Substitutions in a minibinder designed against arsenate reductase

Target, arsenate reductase: MIQIYHNPRCGKSRNCLAFIEQTNKEYEIIPYLTETPSVDELKTLLKKLNIQPVDLVRTKEKIWIENYKGKELTNDQIIEAMANNPILIERPIVIKDGKAIIGRDLDLVASFLD

Starting design, an 80-residue minibinder: QSALEYFAEEFKKEVEKNRSKLSKELFEKIKKYLYEIAEFLFENNYEDVDPKIAEEFFSKLGFTKEEQKTLEKLIDKYYQ

Predicted structure:
């Protein structure tokens, strides 16, 4: 079962979903902007991605620049920021077989799903 | 420094970093309208904006369709 953290307003997220649909594999859409992951779910996701919390943050977002940039934040504080402001979470995220990637490069997505 | 000014300076750095990939005319046009472009990207969450709205915005600033294709690639790289 493939899962995708999907933002339908994001072109990269739509391209990734369209690619997954073309594989004819079973998948589930996670509408993370309205069904927001908890802190614990984000920690699990970061483990599957094998990245640091700050590497999952969309640092060019207005909310980040206005409220968080330039502060010395712990990993837990960064995770809390994403749980409270899900627009900060990089998208799409593709999950398969206990592993995850940020699905913004379709060649990487193809390799990951292969 | 305001959040918009910070964003605009970071976008400017990306434009300058990619100077060699831009025609002289396109580079100068981007520089001329740098703040307007940065404001549009920042205030509208560019990746979420309707492509027709983005096309209309850039066309009003005088960017050709070919220039917009190149500019879009630069903006995509900035958000990577």
């Amino acid at each position: 079962m493939i899962q995708i953290y999907h933002n339908p307003r994001c072109g990269k997220s739509r391209n990734c979903l369209a690619f997954i649909e073309q594989t004819n594999k079973e998948y589930e859409i996670i509408p993370y902007l309205t069904e927001t992951p908890s802190v614990d779910e984000l920690k699990t996701l970061l483990k599957k991605l094998n990245i640091q919390p700050v590497d999952l943050v969309r640092t060019k977002e207005k909310i980040w620049i206005e409220n968080y940039k330039g502060k010395e934040l712990t990993n837990d504080q960064i995770i809390e920021a994403m749980a409270n402001n899900p627009i900060l979470i990089e998208r799409p995220i593709v999950i398969k077989d206990g592993k995850a990637i940020i699905g913004r490069d379709l060649d990487l997505v193809a390799s990951f799903l292969d | 420094q305001s959040a918009l000014e910070y964003f605009a300076e970071e976008f400017k750095k990306e434009v300058e970093k990619n100077r060699s990939k831009l025609s002289k005319e396109l580079f100068e046009k981007i520089k001329k309208y740098l703040y307007e472009i940065a404001e549009f990207l920042f205030e509208n969450n560019y990746e979420d904006v309707d492509p027709k709205i983005a096309e209309e915005f850039f066309s009003k600033l005088g960017f050709t369709k070919e220039e917009q294709k190149t500019l879009e690639k630069l903006i995509d790289k900035y958000y990577q």

The site on the target is rich in basic residues. Its loops carry Arg9, Arg58, Lys60, Lys69, Arg91 and Arg104, along with Asn7, Glu61 and Glu90, while Lys62, Ile65 and Glu66 lie in a helix. In the starting design, binder Ala3, Tyr6 and Phe7 in helix 1 and Phe42 in helix 2 gather around target Ile65. Binder Glu43 pairs with target Lys62, the binder's loop residues Glu47 and Asp48 face the arginines, and its Tyr78 and Tyr79 in helix 4 rest against target Lys60. All structures and binding changes described here are computed by a model, not measured.

Trial 1. F42W and E43W place adjacent tryptophans in binder helix 2, where Phe42 lies against target Lys62 and Ile65 and Glu43 forms a salt bridge with Lys62. Under this variant, interaction with the target is predicted to be strongly disfavoured relative to the starting design. The model finds no reliable bound arrangement. Crowding by the larger rings and loss of the charge pair are both plausible causes, and neither substitution is kept.

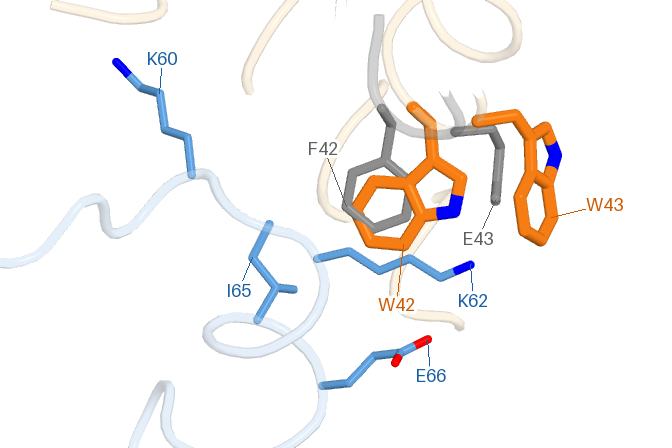
F42W and E43W near target Lys60, Lys62, Ile65 and Glu66, with old side chains in gray, new ones in orange and target residues in blue. Throughout, dashed lines are the polar contacts of just the one model drawn; the text counts only contacts that most of the models share.

Trial 2. F7W enlarges a helix 1 ring that touches target Ile65, and E47M replaces the loop glutamate that pairs with target Arg58, Arg91 and Arg104. The combination is computed to be unfavorable for binding and is dropped. The variant's placement is uncertain. Methionine has no charge to offer the arginines, which may explain the loss, although the tryptophan could also contribute.

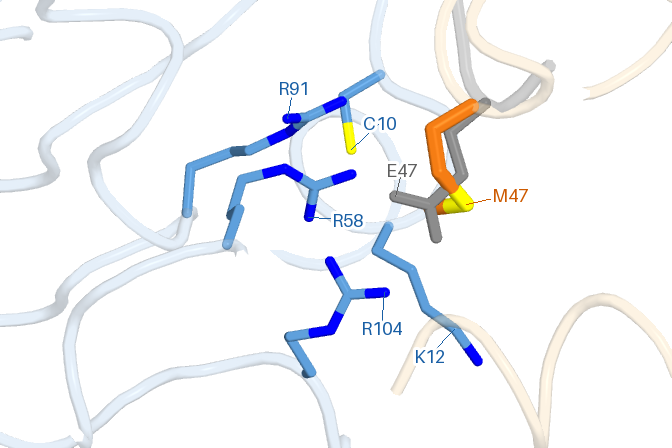
E47M, with the variant laid onto the earlier design's pose, near target Arg58, Arg91 and Arg104.

Trial 3. F42E puts an acid in place of the ring that contacts target Lys62 and Ile65, while N45H changes a loop residue that only grazes target Glu61. Compared with the starting design, the pair is predicted to reduce affinity sharply, and it is discarded. No dependable pose emerges. A carboxylate is probably a poor neighbour for the nonpolar Ile65, but its effect cannot be separated from that of the histidine.

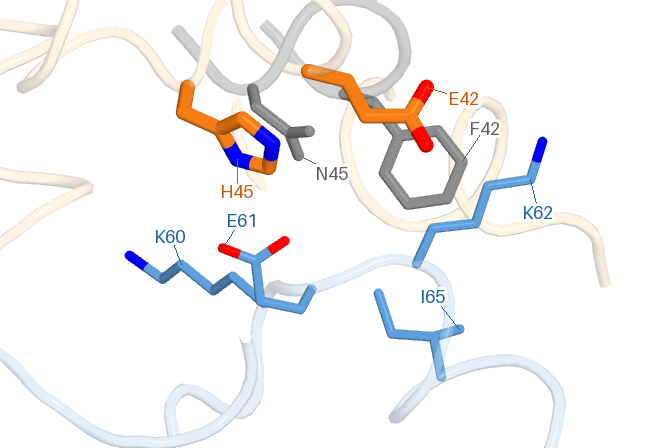
F42E and N45H near target Lys60, Glu61, Lys62 and Ile65.

Trial 4. D48F alters the loop aspartate that forms a salt bridge with target Arg91 and meets target Arg9 through packing and a backbone hydrogen bond. The modelled outcome is a loss of binding, so Asp48 stays. The binder can no longer be positioned with confidence. A bulky, uncharged ring is presumably ill suited to a place where a small acid meets arginines.

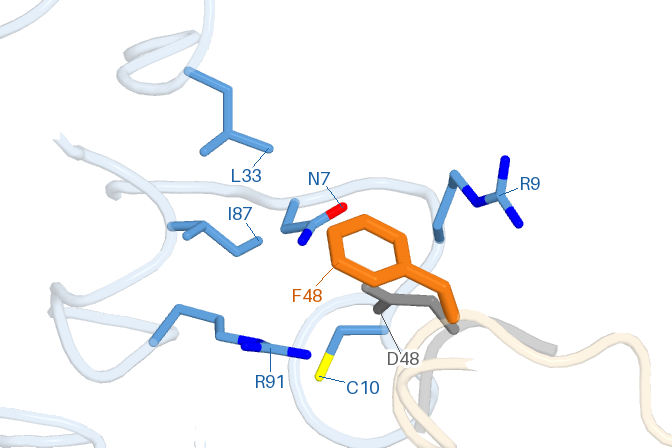
D48F, with the variant laid onto the earlier design's pose, near target Asn7, Arg9 and Arg91.

Trial 5. N45S shortens the loop asparagine that has only marginal contact with target Glu61. Under this variant, interaction with the target is expected to be favoured. Binder Ser45 makes a hydrogen bond to Glu61, and binder Glu43 now packs against its salt-bridge partner, target Lys62. The small hydroxyl side chain seems better placed than the amide to donate to the carboxylate. The N45S variant becomes the best design so far.

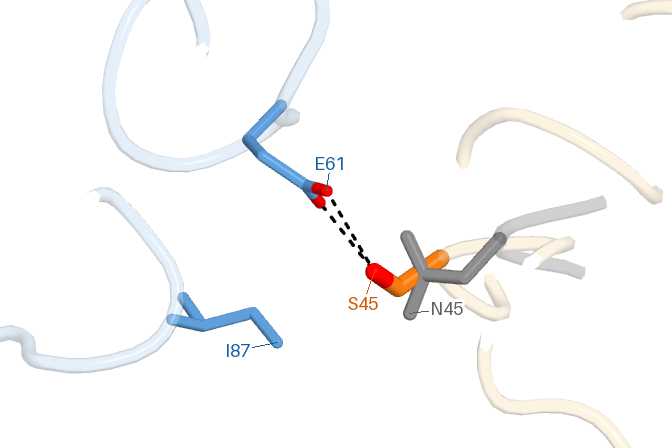
N45S near target Glu61 and Ile87.

Trial 6. Y6E replaces the helix 1 tyrosine that lies across target Ile65 and Lys69. The substitution is predicted to be unfavorable for binding and is not kept. Binder Glu6 still touches Lys69 and forms a salt bridge with it, but the contact with Ile65 is gone. A charge pair at the surface, where water competes, is probably worth less than the ring's cover of a nonpolar side chain.

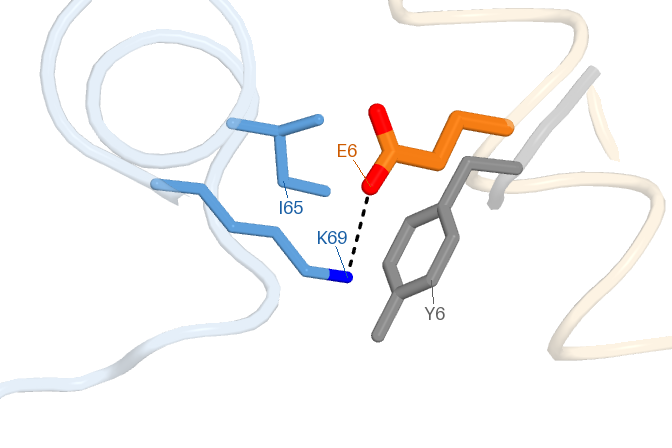
Y6E near target Ile65 and Lys69.

Trial 7. Y78R changes the helix 4 tyrosine that rests on target Lys60 and shares a backbone hydrogen bond with it. Compared with the best design so far, it is predicted to reduce affinity greatly. Binder Arg78 holds no lasting contact with the target. The likely costs are the missing ring and a positive charge brought toward an already basic surface. Tyr78 is retained.

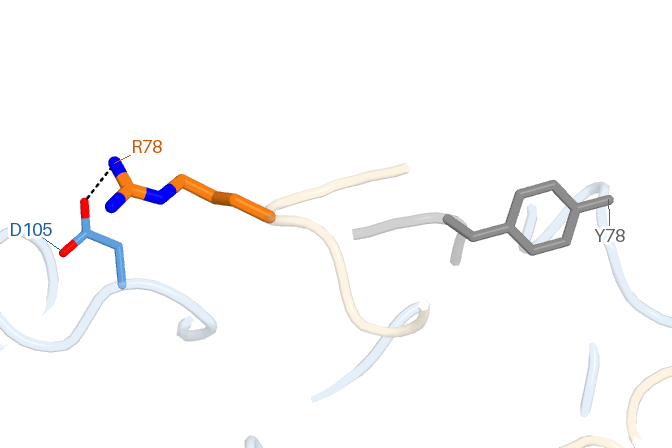
Y78R, with the old binder laid onto the new pose, near target Asp105.

Trial 8. Y33N and F42I both fall in helix 2, where Tyr33 has no stable contact with the target and Phe42 touches target Lys62 and Ile65. The computed outcome is a gain in binding, and both substitutions are carried forward. Binder Asn33 also stays out of contact, and Ile42 touches only Lys62. Elsewhere, binder Glu47 loses its salt bridge with target Arg91 and comes close to the like-charged target Glu90. These contacts do not explain the gain, and this trial cannot assign it to either substitution.

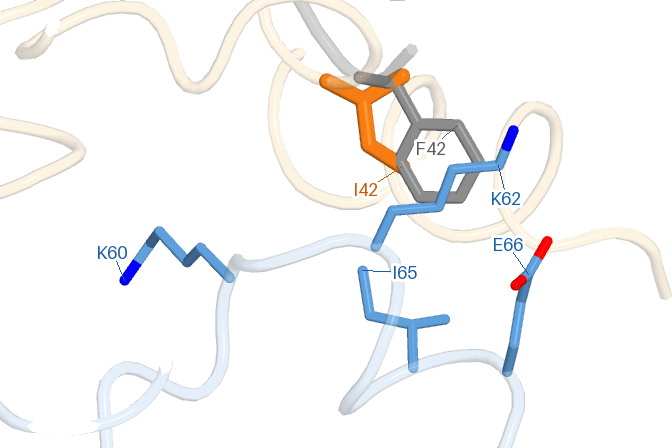
F42I near target Lys60, Lys62, Ile65 and Glu66.

Trial 9. L41M exchanges a helix 2 leucine, which makes no persistent contact with the target, for the unbranched and more flexible methionine. Under this variant, interaction with the target is predicted to be strongly favoured. Binder Met41 does not engage the target either, but binder Phe7 now reaches target Lys60. The effect therefore appears to be indirect, perhaps through a change in how the binder's helices pack together. L41M joins the best design so far.

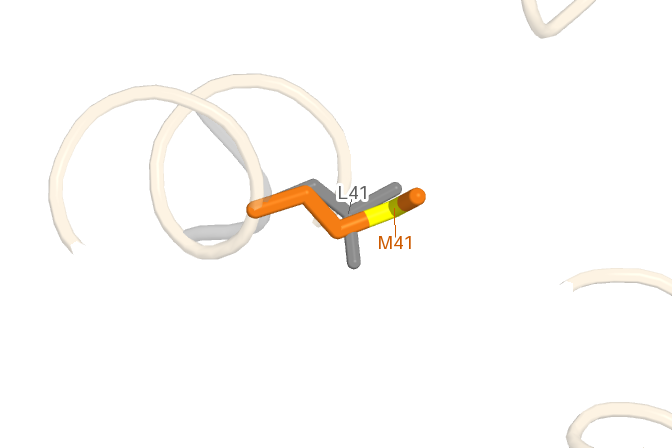
L41M, with no target residue close enough to be drawn.

Trial 10. Y6E is made again, now in the design carrying Asn33, Met41 and Ile42, where Tyr6 still spans target Ile65 and Lys69. The substitution is modelled as unfavorable for binding and is rejected. This time binder Glu6 touches Ile65 and loses Lys69. In each background glutamate keeps only part of the tyrosine's footprint, which suggests that the ring is valuable because it covers both residues at once.

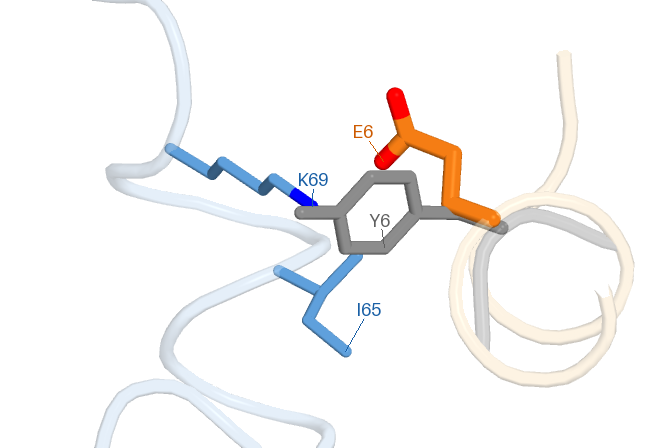
Y6E beside target Ile65 and Lys69.

Trial 11. E47D shortens by one methylene the loop acid that pairs with target Arg58 and Arg104 and sits near target Glu90. Compared with the best design so far, it is predicted to reduce affinity by a large margin, so Glu47 stays. Binder Asp47 nevertheless keeps those salt bridges, adds one to target Arg91 and is no longer close to Glu90. The contacts do not account for the loss. One possibility is that the shorter side chain reaches the arginines only at some cost in loop geometry.

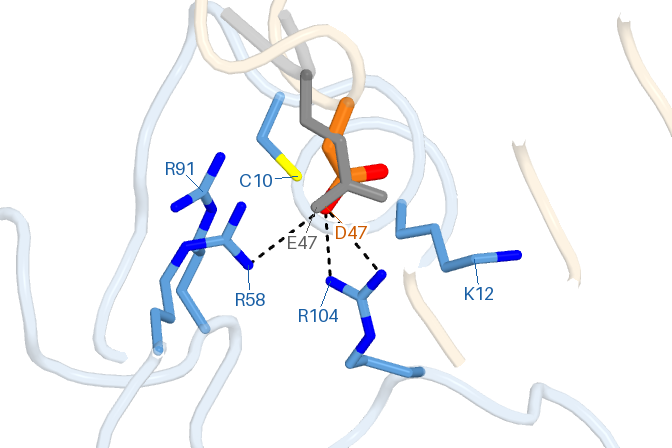
E47D near target Arg58, Arg91 and Arg104.

Trial 12. I42V trims one carbon from the helix 2 side chain that leans on target Lys62. The predicted outcome is a large loss of binding, and Ile42 is retained. Binder Val42 still touches Lys62, but binder Phe7 loses its packing against target Lys60 and Ile65. Binder Glu47 regains target Arg91 and moves away from target Glu90, which evidently does not compensate. Bulk at position 42 may help to hold Phe7 against the target.

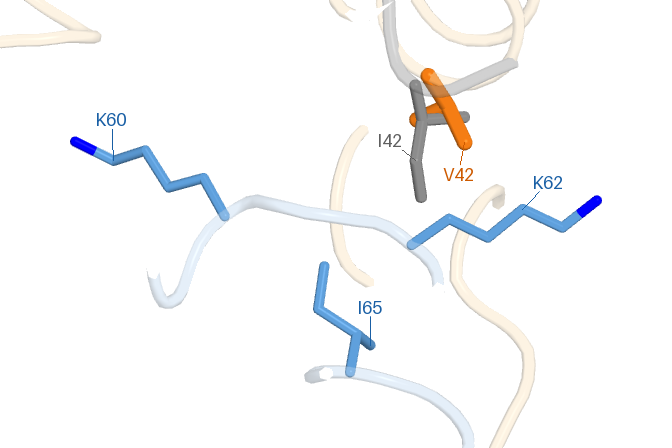
I42V near target Lys60, Lys62 and Ile65.

Trial 13. I42F restores the original ring where Ile42 touches target Lys62, and Y78F removes the hydroxyl from the tyrosine on target Lys60. Under this variant, interaction with the target is expected to be essentially unaffected, and the best design so far stands. Binder Phe42 contacts target Ile65 as well as Lys62, and Phe78 keeps the packing and backbone hydrogen bond with Lys60. Binder Asp76 gains a salt bridge with target Lys12, while binder Tyr79 loses a backbone hydrogen bond to target Arg104. These changes may be individually small or may offset one another.

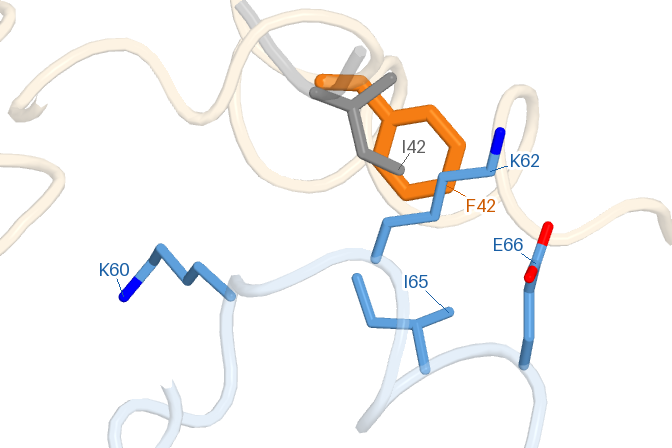
I42F near target Lys60, Lys62, Ile65 and Glu66.

Trial 14. I42F alone replaces the isoleucine that contacts target Lys62. It is computed to be about neutral for binding and is not adopted. Binder Phe42 again adds contact with target Ile65, without evident benefit. Isoleucine and phenylalanine both seem to supply enough nonpolar bulk here. This hints that Y33N contributes to the gain in trial 8, although that substitution is not tested alone and the background now includes Met41.

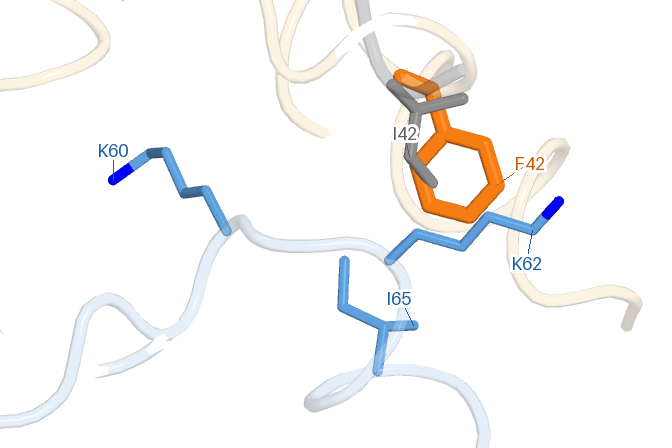
I42F near target Lys60, Lys62 and Ile65.

Trial 15. F7T removes the ring that lies on target Lys60 and Ile65, and D48Y replaces the aspartate that hydrogen bonds with target Asn7 and Arg9 and pairs with target Arg91. Compared with the best design so far, the pair is predicted to reduce affinity severely, and it is discarded. The binder shifts on the target, leaving Thr7 just brushing Ile65 and Tyr48 in faint contact with Arg9. Binder Glu47 loses its salt bridges with target Arg58 and Arg104, although binder Gln80 gains a backbone hydrogen bond to Arg104. Weakening a nonpolar anchor and a charged one together probably unseats the binder, but the share of each is unknown.

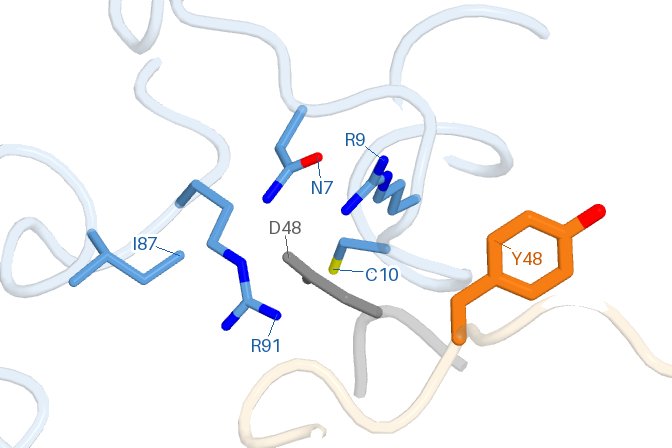
D48Y near target Asn7, Arg9 and Arg91.

Trial 16. Y78F alone changes the helix 4 tyrosine that meets target Lys60 through packing and a backbone hydrogen bond. The modelled outcome is no real change in binding, and Tyr78 remains. Binder Phe78 preserves both interactions. Read alongside Y78R, this suggests that the aromatic ring matters and the hydroxyl is dispensable.

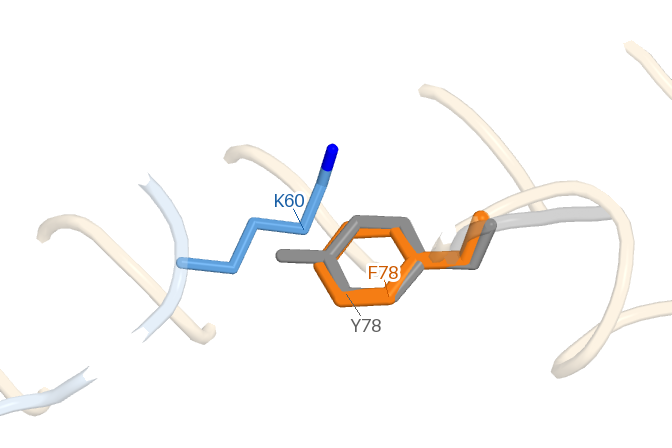
Y78F beside target Lys60.

Trial 17. V15A shrinks a helix 1 residue that has no sustained contact with the target. Under this variant, interaction with the target is predicted to be largely unaffected, and the substitution is not carried forward. Binder Ala15 likewise stays off the interface. Alanine suits helices well, and the lost bulk apparently matters little to the binding surface.

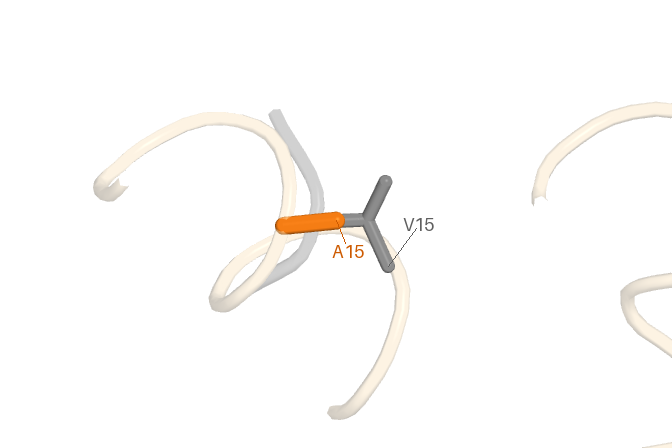
V15A, with no target residue near enough to be drawn.

Trial 18. F7Y adds a hydroxyl to the ring on target Lys60 and Ile65, and I42G removes the side chain that touches target Lys62. The combination is predicted to be highly unfavorable for binding and is dropped. The model cannot settle on a trustworthy complex. Glycine leaves a gap and tends to destabilize helices, which would fit the result with valine, but a penalty from the new hydroxyl cannot be excluded.

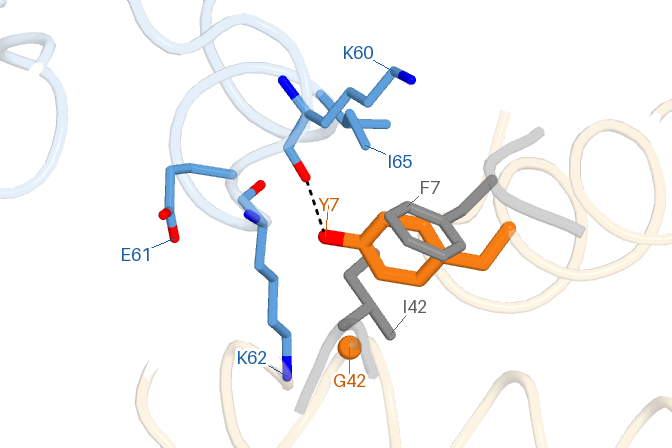
F7Y and I42G near target Lys60, Glu61, Lys62 and Ile65.

The best design overall is the one reached in trial 9, which carries Y33N, L41M, F42I and N45S. Its interface is modelled with confidence, and it is predicted to bind far better than the starting design.

Final design: QSALEYFAEEFKKEVEKNRSKLSKELFEKIKKNLYEIAEFMIENSYEDVDPKIAEEFFSKLGFTKEEQKTLEKLIDKYYQ

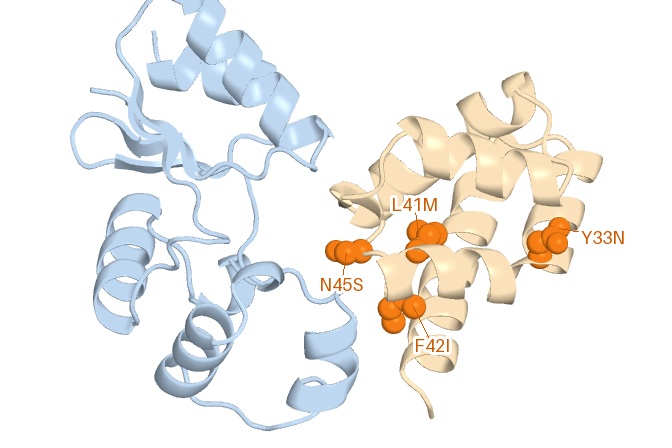
The whole final complex, with the target in pale blue, the binder in pale orange and the side chains that differ from the start as orange spheres.

The predictions favor a binder that presents an acidic loop to the target's arginines. Binder Glu47 pairs with target Arg58 and Arg104, and binder Asp48 engages target Asn7, Arg9 and Arg91. Every variant that removes either acid fares worse, although only D48F tests such a removal alone. Charge is not sufficient, since aspartate at position 47 is predicted to be far poorer than glutamate despite its salt bridges. At binder position 45, a small hydrogen-bond donor, serine, suits target Glu61.

Around target Ile65 and the aliphatic stems of Lys60, Lys62 and Lys69, the predictions favor substantial nonpolar side chains. These are tyrosine at binder position 6, isoleucine or phenylalanine at 42, and tyrosine or phenylalanine at 78. Binder Phe7 and the salt-bridging Glu43 also appear worth keeping, though they are changed only alongside other residues, while Ala3 and Tyr79 make contacts that go untested. Methionine at binder position 41 is strongly preferred to leucine without steadily touching the target, so residues next to the interface deserve attention too.

The predictions argue against trading the rings at binder positions 6 and 78 for charged residues, shrinking position 42, shortening Glu47 or putting an aromatic ring at 48. On this target, an added salt bridge is not by itself a sign of better predicted binding.